Student: What is the target, and where does the binder sit?

Tutor: It is YerC, an uncharacterized Bacillus subtilis protein. A 92-residue minibinder lays its second and third helices across a mostly helical site. Structures and outcomes here are all computed, so every effect on binding is a prediction, not a measurement.

Student: The target sequence is: MQIDKLRGKELDQLFNSILSLKDLEECYRFFDDLCTINEIQSLAQRLEVARMLREGNTYHKIETETGASTATISRVKRCLNYGNDAYEMALDRVKETETESSSK

The starting binder is: SNLTPEQEKKLLLINKIIAIYKKLGKKYLPGKGKEIQQAAHVMEEILRELMLDGYSKSQIISSAIEIVEDFAIEYNEPQLAEDFTKEARKLQ

The two are predicted to dock like this:
Amino acid sequence: MQIDKLRGKELDQLFNSILSLKDLEECYRFFDDLCTINEIQSLAQRLEVARMLREGNTYHKIETETGASTATISRVKRCLNYGNDAYEMALDRVKETETESSSK
Amino acid sequence: SNLTPEQEKKLLLINKIIAIYKKLGKKYLPGKGKEIQQAAHVMEEILRELMLDGYSKSQIISSAIEIVEDFAIEYNEPQLAEDFTKEARKLQ
């Protein structure tokens, strides 16, 4: 993984902080303090592009619905095809959690 | 073979775009051959979809420039993007 070059105490602290968040409200508070609005929107856009690509949506539909650039779609598509399977893993886990909550 | 003459011209354009990218990728990122081939494959798929959706020659070239600029940032090779943009603009 390319991120291996950056492994260290600072990144471990960041990721452990994220892992400690207890609910959605704490995520909103943490990321609002940590990031600019544009950074938050970019992260959310990449995840939605990944979700739509997995569903078989066309580039045009993804661009229209998300506003993502060709560059963003290309980067996300490369990650889905050749990356670390992280988009698939995260999207599947979030969907599983929503299903369990809704069934109660 | 089911392409219109206009679409066939755009397909030739896409082939030239991919060739320029691979040549410049090899020049600036020797040892990243796999990553260049993977990125080229994804870019080609996107550009062909744009062609089938009726995007103009200029829009296809602009999209390719955006994709290569993002790739160059990812690999910290700004000269790749500069040279690609110069060559791609000659195709207009």

What happens with Ala39Glu, in the binder's second helix?

Tutor: The mutant is less likely to bind, by the model. Alanine only grazes target Arg78, whereas glutamate lies against it and forms a salt bridge. Binder Asp70 loses its own bridge to that arginine, so the two acids may be competing for one partner.

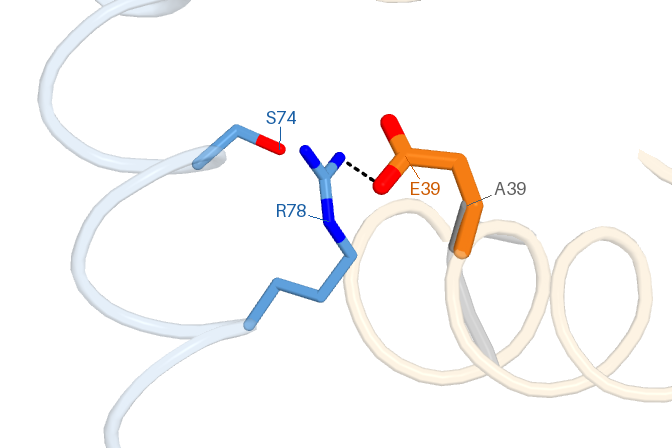
Ala39Glu beside target Ser74 and Arg78, with the old side chain gray, the new one orange and target residues blue. Dashes in these pictures mark polar contacts in a single prediction; the text counts only contacts that most of the models share.

Student: And Asp53Val, farther along that helix?

Tutor: It is level with the start by the score, and is not kept. Valine rests against target His60, which aspartate hardly reaches, but binder Tyr55 loses its hydrogen bond to that histidine. Gains and losses may cancel.

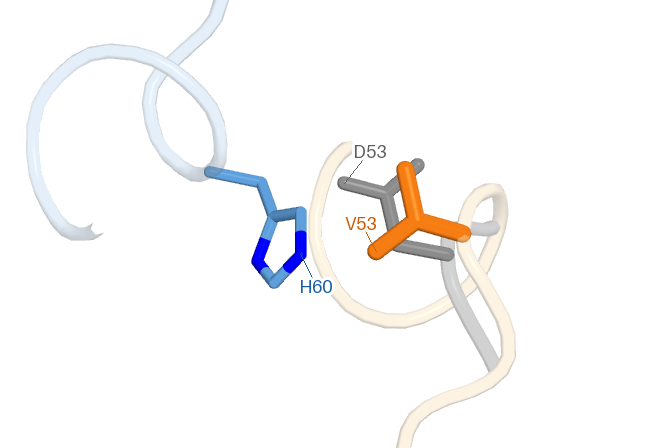
Asp53Val beside target His60.

Student: What about Ala39Glu, Leu50Tyr, Glu66Ser and Asp70Glu together?

Tutor: The modelled interaction gets stronger, and this becomes the best design so far. In the second helix, Tyr50 keeps leucine's contact with target Tyr59, leans on target Thr70, and hydrogen bonds to target Glu63 and Thr70. Binder Glu39 bonds to target Ser74 and Arg78. In the third helix, Ser66 remains marginal, while Glu70 touches target Ala71 but lacks aspartate's bridges to target Arg75 and Arg78. Tyrosine, with a ring for packing and a hydroxyl for bonding, is a plausible contributor, but no single change can take the credit.

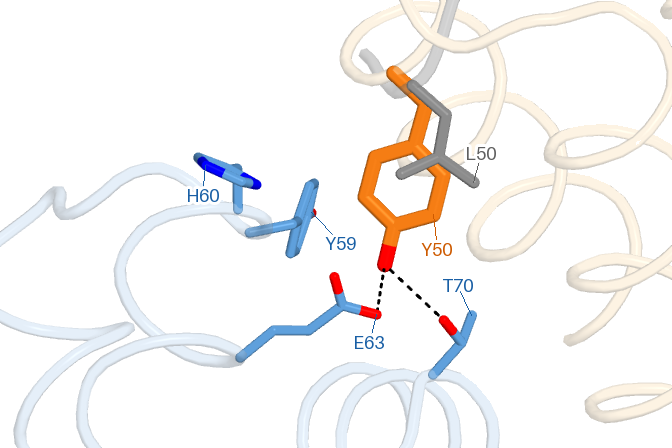
Leu50Tyr among target Tyr59, His60, Glu63 and Thr70.

Student: With those four carried forward, what does Leu12Ala do?

Tutor: Predicted binding hardly moves, and leucine stays. This position is in the binder's first helix, where neither side chain makes lasting contact with the target.

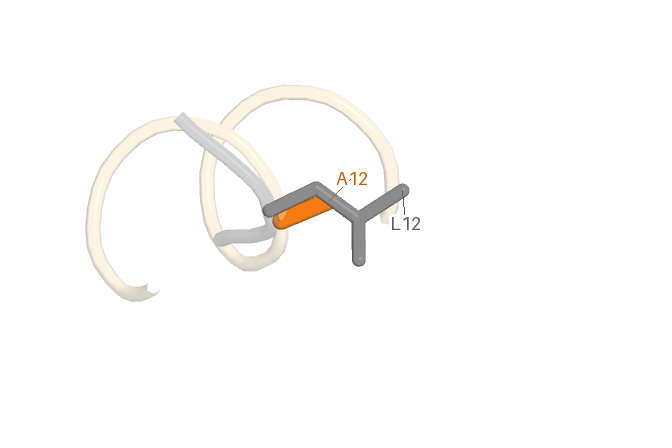
Leu12Ala, with no target residue near enough to draw.

Student: How does Glu45Trp fare, in the second helix?

Tutor: By the score, it is far inferior. Glutamate's hydrogen bond to target Tyr59 gives way to a large ring pressed against target Tyr59 and Lys77. Binder Glu39 and Val42 lose contacts with target Ser74, and binder Glu49 with target Thr58, suggesting that the bulk unsettles the helix's fit.

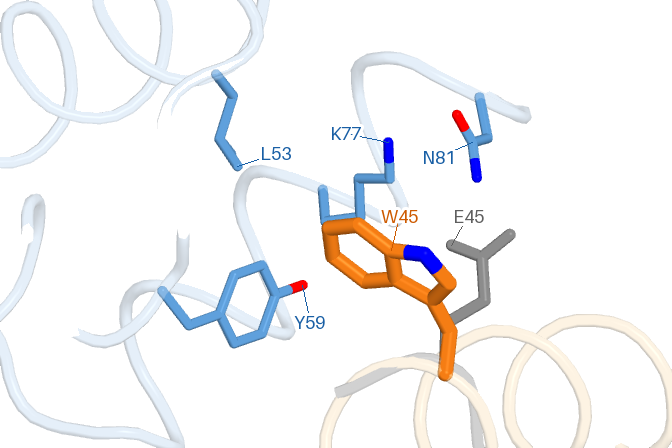
Glu45Trp among target Leu53, Tyr59, Lys77 and Asn81.

Student: Suppose Ile46Tyr, Glu49Trp, Ile67Val and Glu70Ala come together, across both contacting helices?

Tutor: That mutant is far less likely to bind, by the model. In the best design so far, the two isoleucines cover target Tyr59, Thr70 and Ser74, binder Glu49 hydrogen bonds to the backbone of target Tyr59, and binder Glu70 meets target Ala71. The mutant cannot be placed reliably, so its contacts are unknown. Two new aromatic rings may crowd the interface, but the blame cannot be divided among the changes.

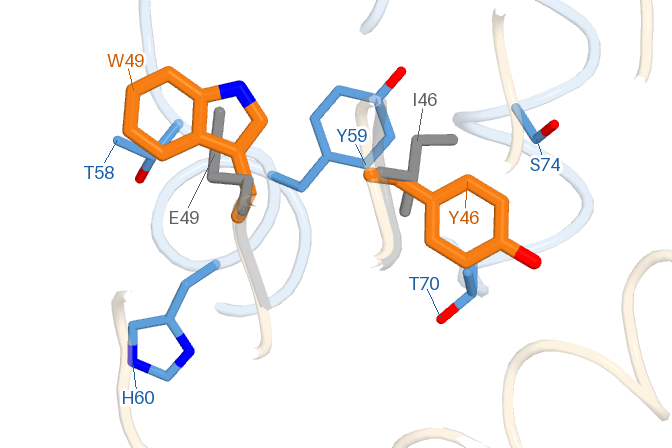
Ile46Tyr and Glu49Trp near target Thr58, Tyr59, His60, Thr70 and Ser74.

Student: What about Glu45Asp?

Tutor: It is slightly superior by the score and becomes the best design so far. Aspartate keeps the charge and the hydrogen bond to target Tyr59, and also nestles against that residue. The shorter acid may fit a little more snugly, though the margin is small.

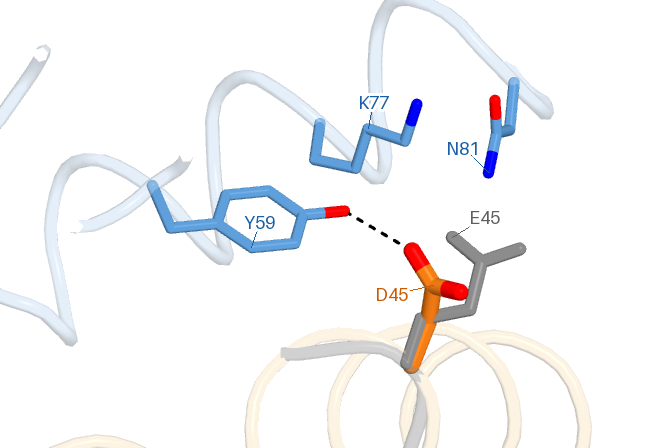
Glu45Asp near target Tyr59, Lys77 and Asn81.

Student: And His41Asp, one helical turn earlier?

Tutor: The modelled interaction stays about as strong, so histidine remains. Either side chain only brushes target Tyr82. Binder Tyr50 loses its hydrogen bond to target Glu63 while small contacts appear elsewhere, with no clear net effect.

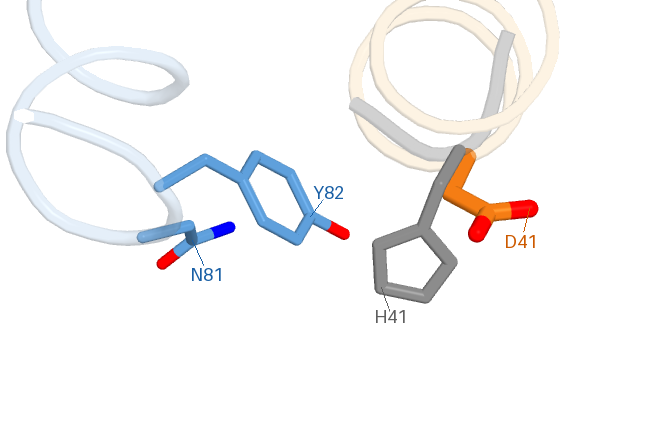
His41Asp near target Asn81 and Tyr82.

Student: What does Tyr55Lys do, in the loop between the contacting helices?

Tutor: It makes binding less likely, by the model. Tyrosine lies against target His60 and hydrogen bonds to both it and target Glu63. Lysine offers only a salt bridge to that glutamate, which apparently cannot make up for the ring and its hydroxyl.

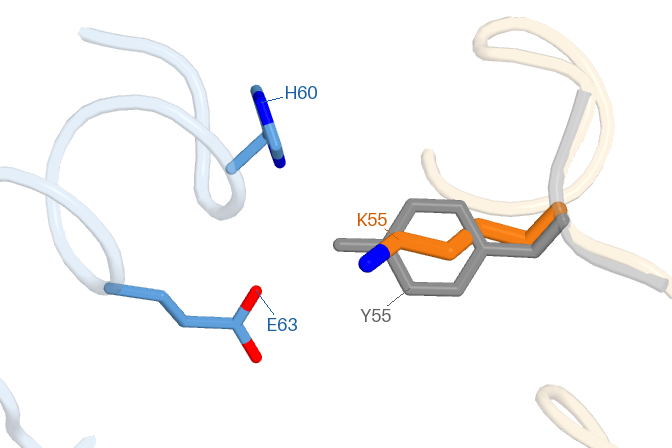
Tyr55Lys beside target His60 and Glu63.

Student: How about Glu39Ser?

Tutor: This mutant is more likely to bind, by the model, and is now the best design so far. Serine gives up the hydrogen bond to target Ser74 and the bridge to target Arg78, which it scarcely touches. The contacts do not explain the gain. Since glutamate alone also does worse than alanine, a small, neutral residue seems to suit this spot, perhaps because confining a long, charged side chain costs more than its bonds repay.

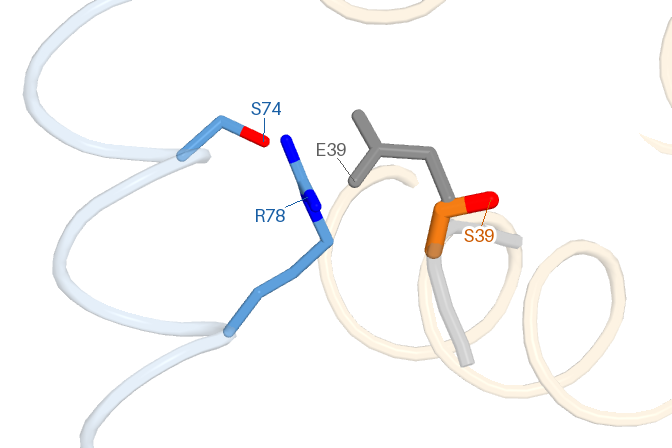
Glu39Ser beside target Ser74 and Arg78.

Student: And Glu70Gln, in the third helix?

Tutor: The modelled interaction gets weaker. In the best design so far, binder Glu70 touches target Ala71 and now forms a salt bridge with target Arg75. Glutamine, similar in size but neutral, keeps the first contact and loses the bridge, so the charge probably matters.

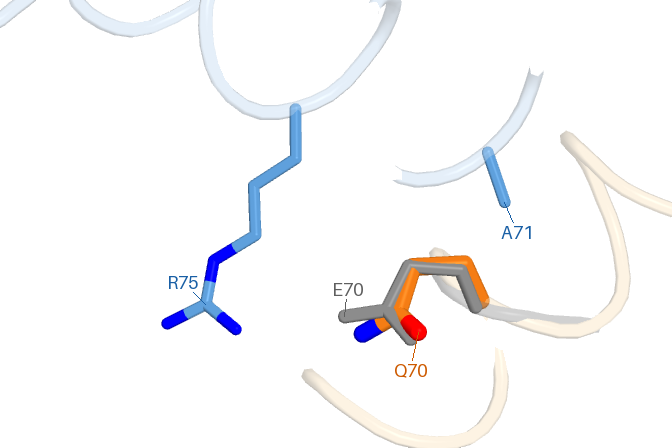
Glu70Gln beside target Ala71 and Arg75.

Student: What comes of Ile67Phe, in the same helix?

Tutor: The result is far inferior by the score. Isoleucine fits against target Thr70 and Ser74, while phenylalanine retains only the serine contact. Both are hydrophobic, so shape is the likely issue: a broad, rigid ring may not fit where the helices approach closely.

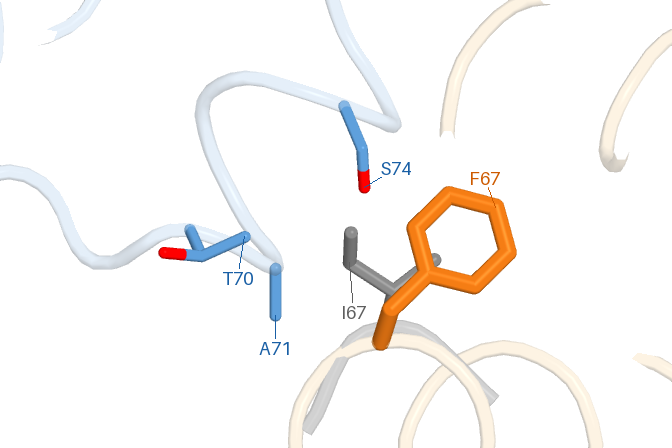
Ile67Phe near target Thr70, Ala71 and Ser74.

Student: And Tyr75Val, farther along?

Tutor: The model finds it about equally likely to bind, and tyrosine stays. Valine gives up the ring's contact with target Gln2, which suggests that this contact contributes little.

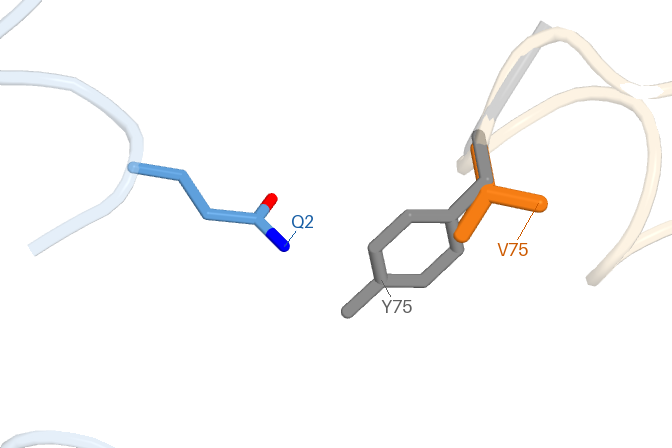
Tyr75Val near target Gln2.

Student: What happens with Asp45Glu?

Tutor: The score is essentially unchanged, so aspartate is retained. Here both acids touch target Tyr59 and hydrogen bond to it. Aspartate's earlier slight edge therefore looks marginal or dependent on its surroundings.

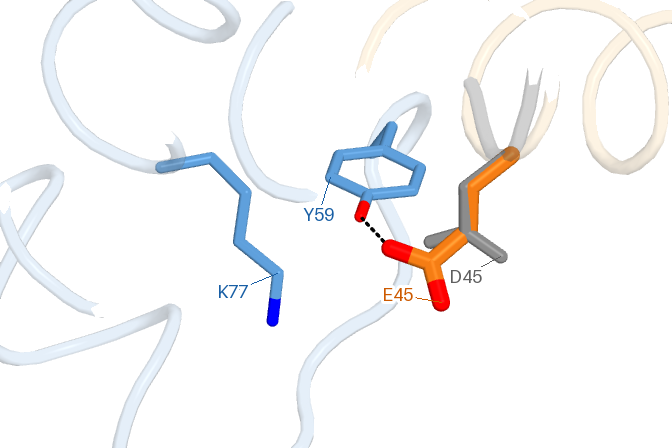
Asp45Glu beside target Tyr59 and Lys77.

Student: And Ile46Glu, next door?

Tutor: The modelled interaction becomes far weaker. Isoleucine sits against target Tyr59 and Ser74, whereas with glutamate no dependable arrangement of the complex emerges. A likely reason is that burying a charge there strips away its water without supplying a good partner.

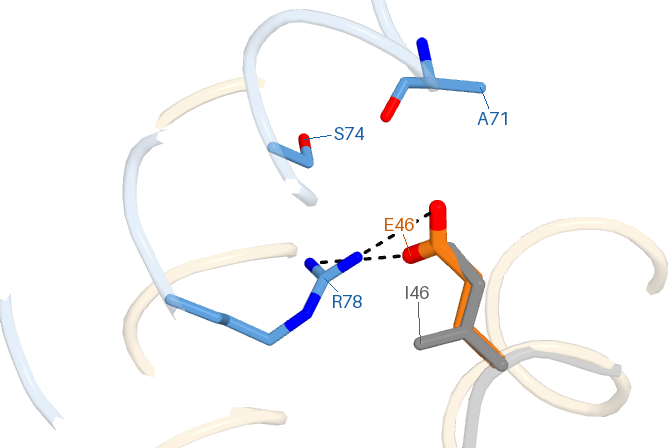
Ile46Glu, with the old binder laid onto the new pose, near target Ala71, Ser74 and Arg78.

Student: Which design is best overall?

Tutor: The one that differs from the start by Ala39Ser, Glu45Asp, Leu50Tyr, Glu66Ser and Asp70Glu. By the model, it is far more likely to bind than the start.

Its sequence is: SNLTPEQEKKLLLINKIIAIYKKLGKKYLPGKGKEIQQSAHVMEDILREYMLDGYSKSQIISSAISIVEEFAIEYNEPQLAEDFTKEARKLQ

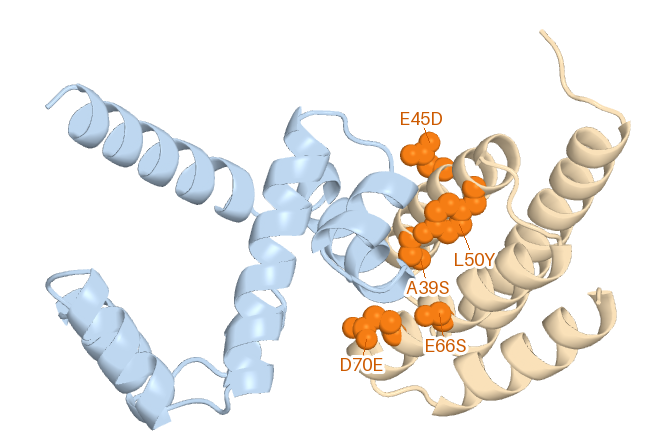
The final complex, with the target pale blue, the binder pale orange and side chains that differ from the start as orange spheres.

Student: So what does this target want from a binder?

Tutor: The predictions favor branched hydrophobic side chains at the center, with binder Ile46 and Ile67 against target Tyr59, Thr70 and Ser74. Around them, they favor tyrosine at binder position 55 for target His60 and Glu63, either acid at 45 for target Tyr59, an acid at 70 for target Arg75, and a small, neutral residue at 39. Binder Val42, Glu49, Tyr50 and Glu74 also carry the interface, although no mutant isolates their worth. Binder positions 12, 41, 53 and 75 tolerate the changes tried. In the binder, the predictions argue against bulky rings at 45 or 67, glutamate at 39 or 46, lysine at 55, and removing the charge at 70.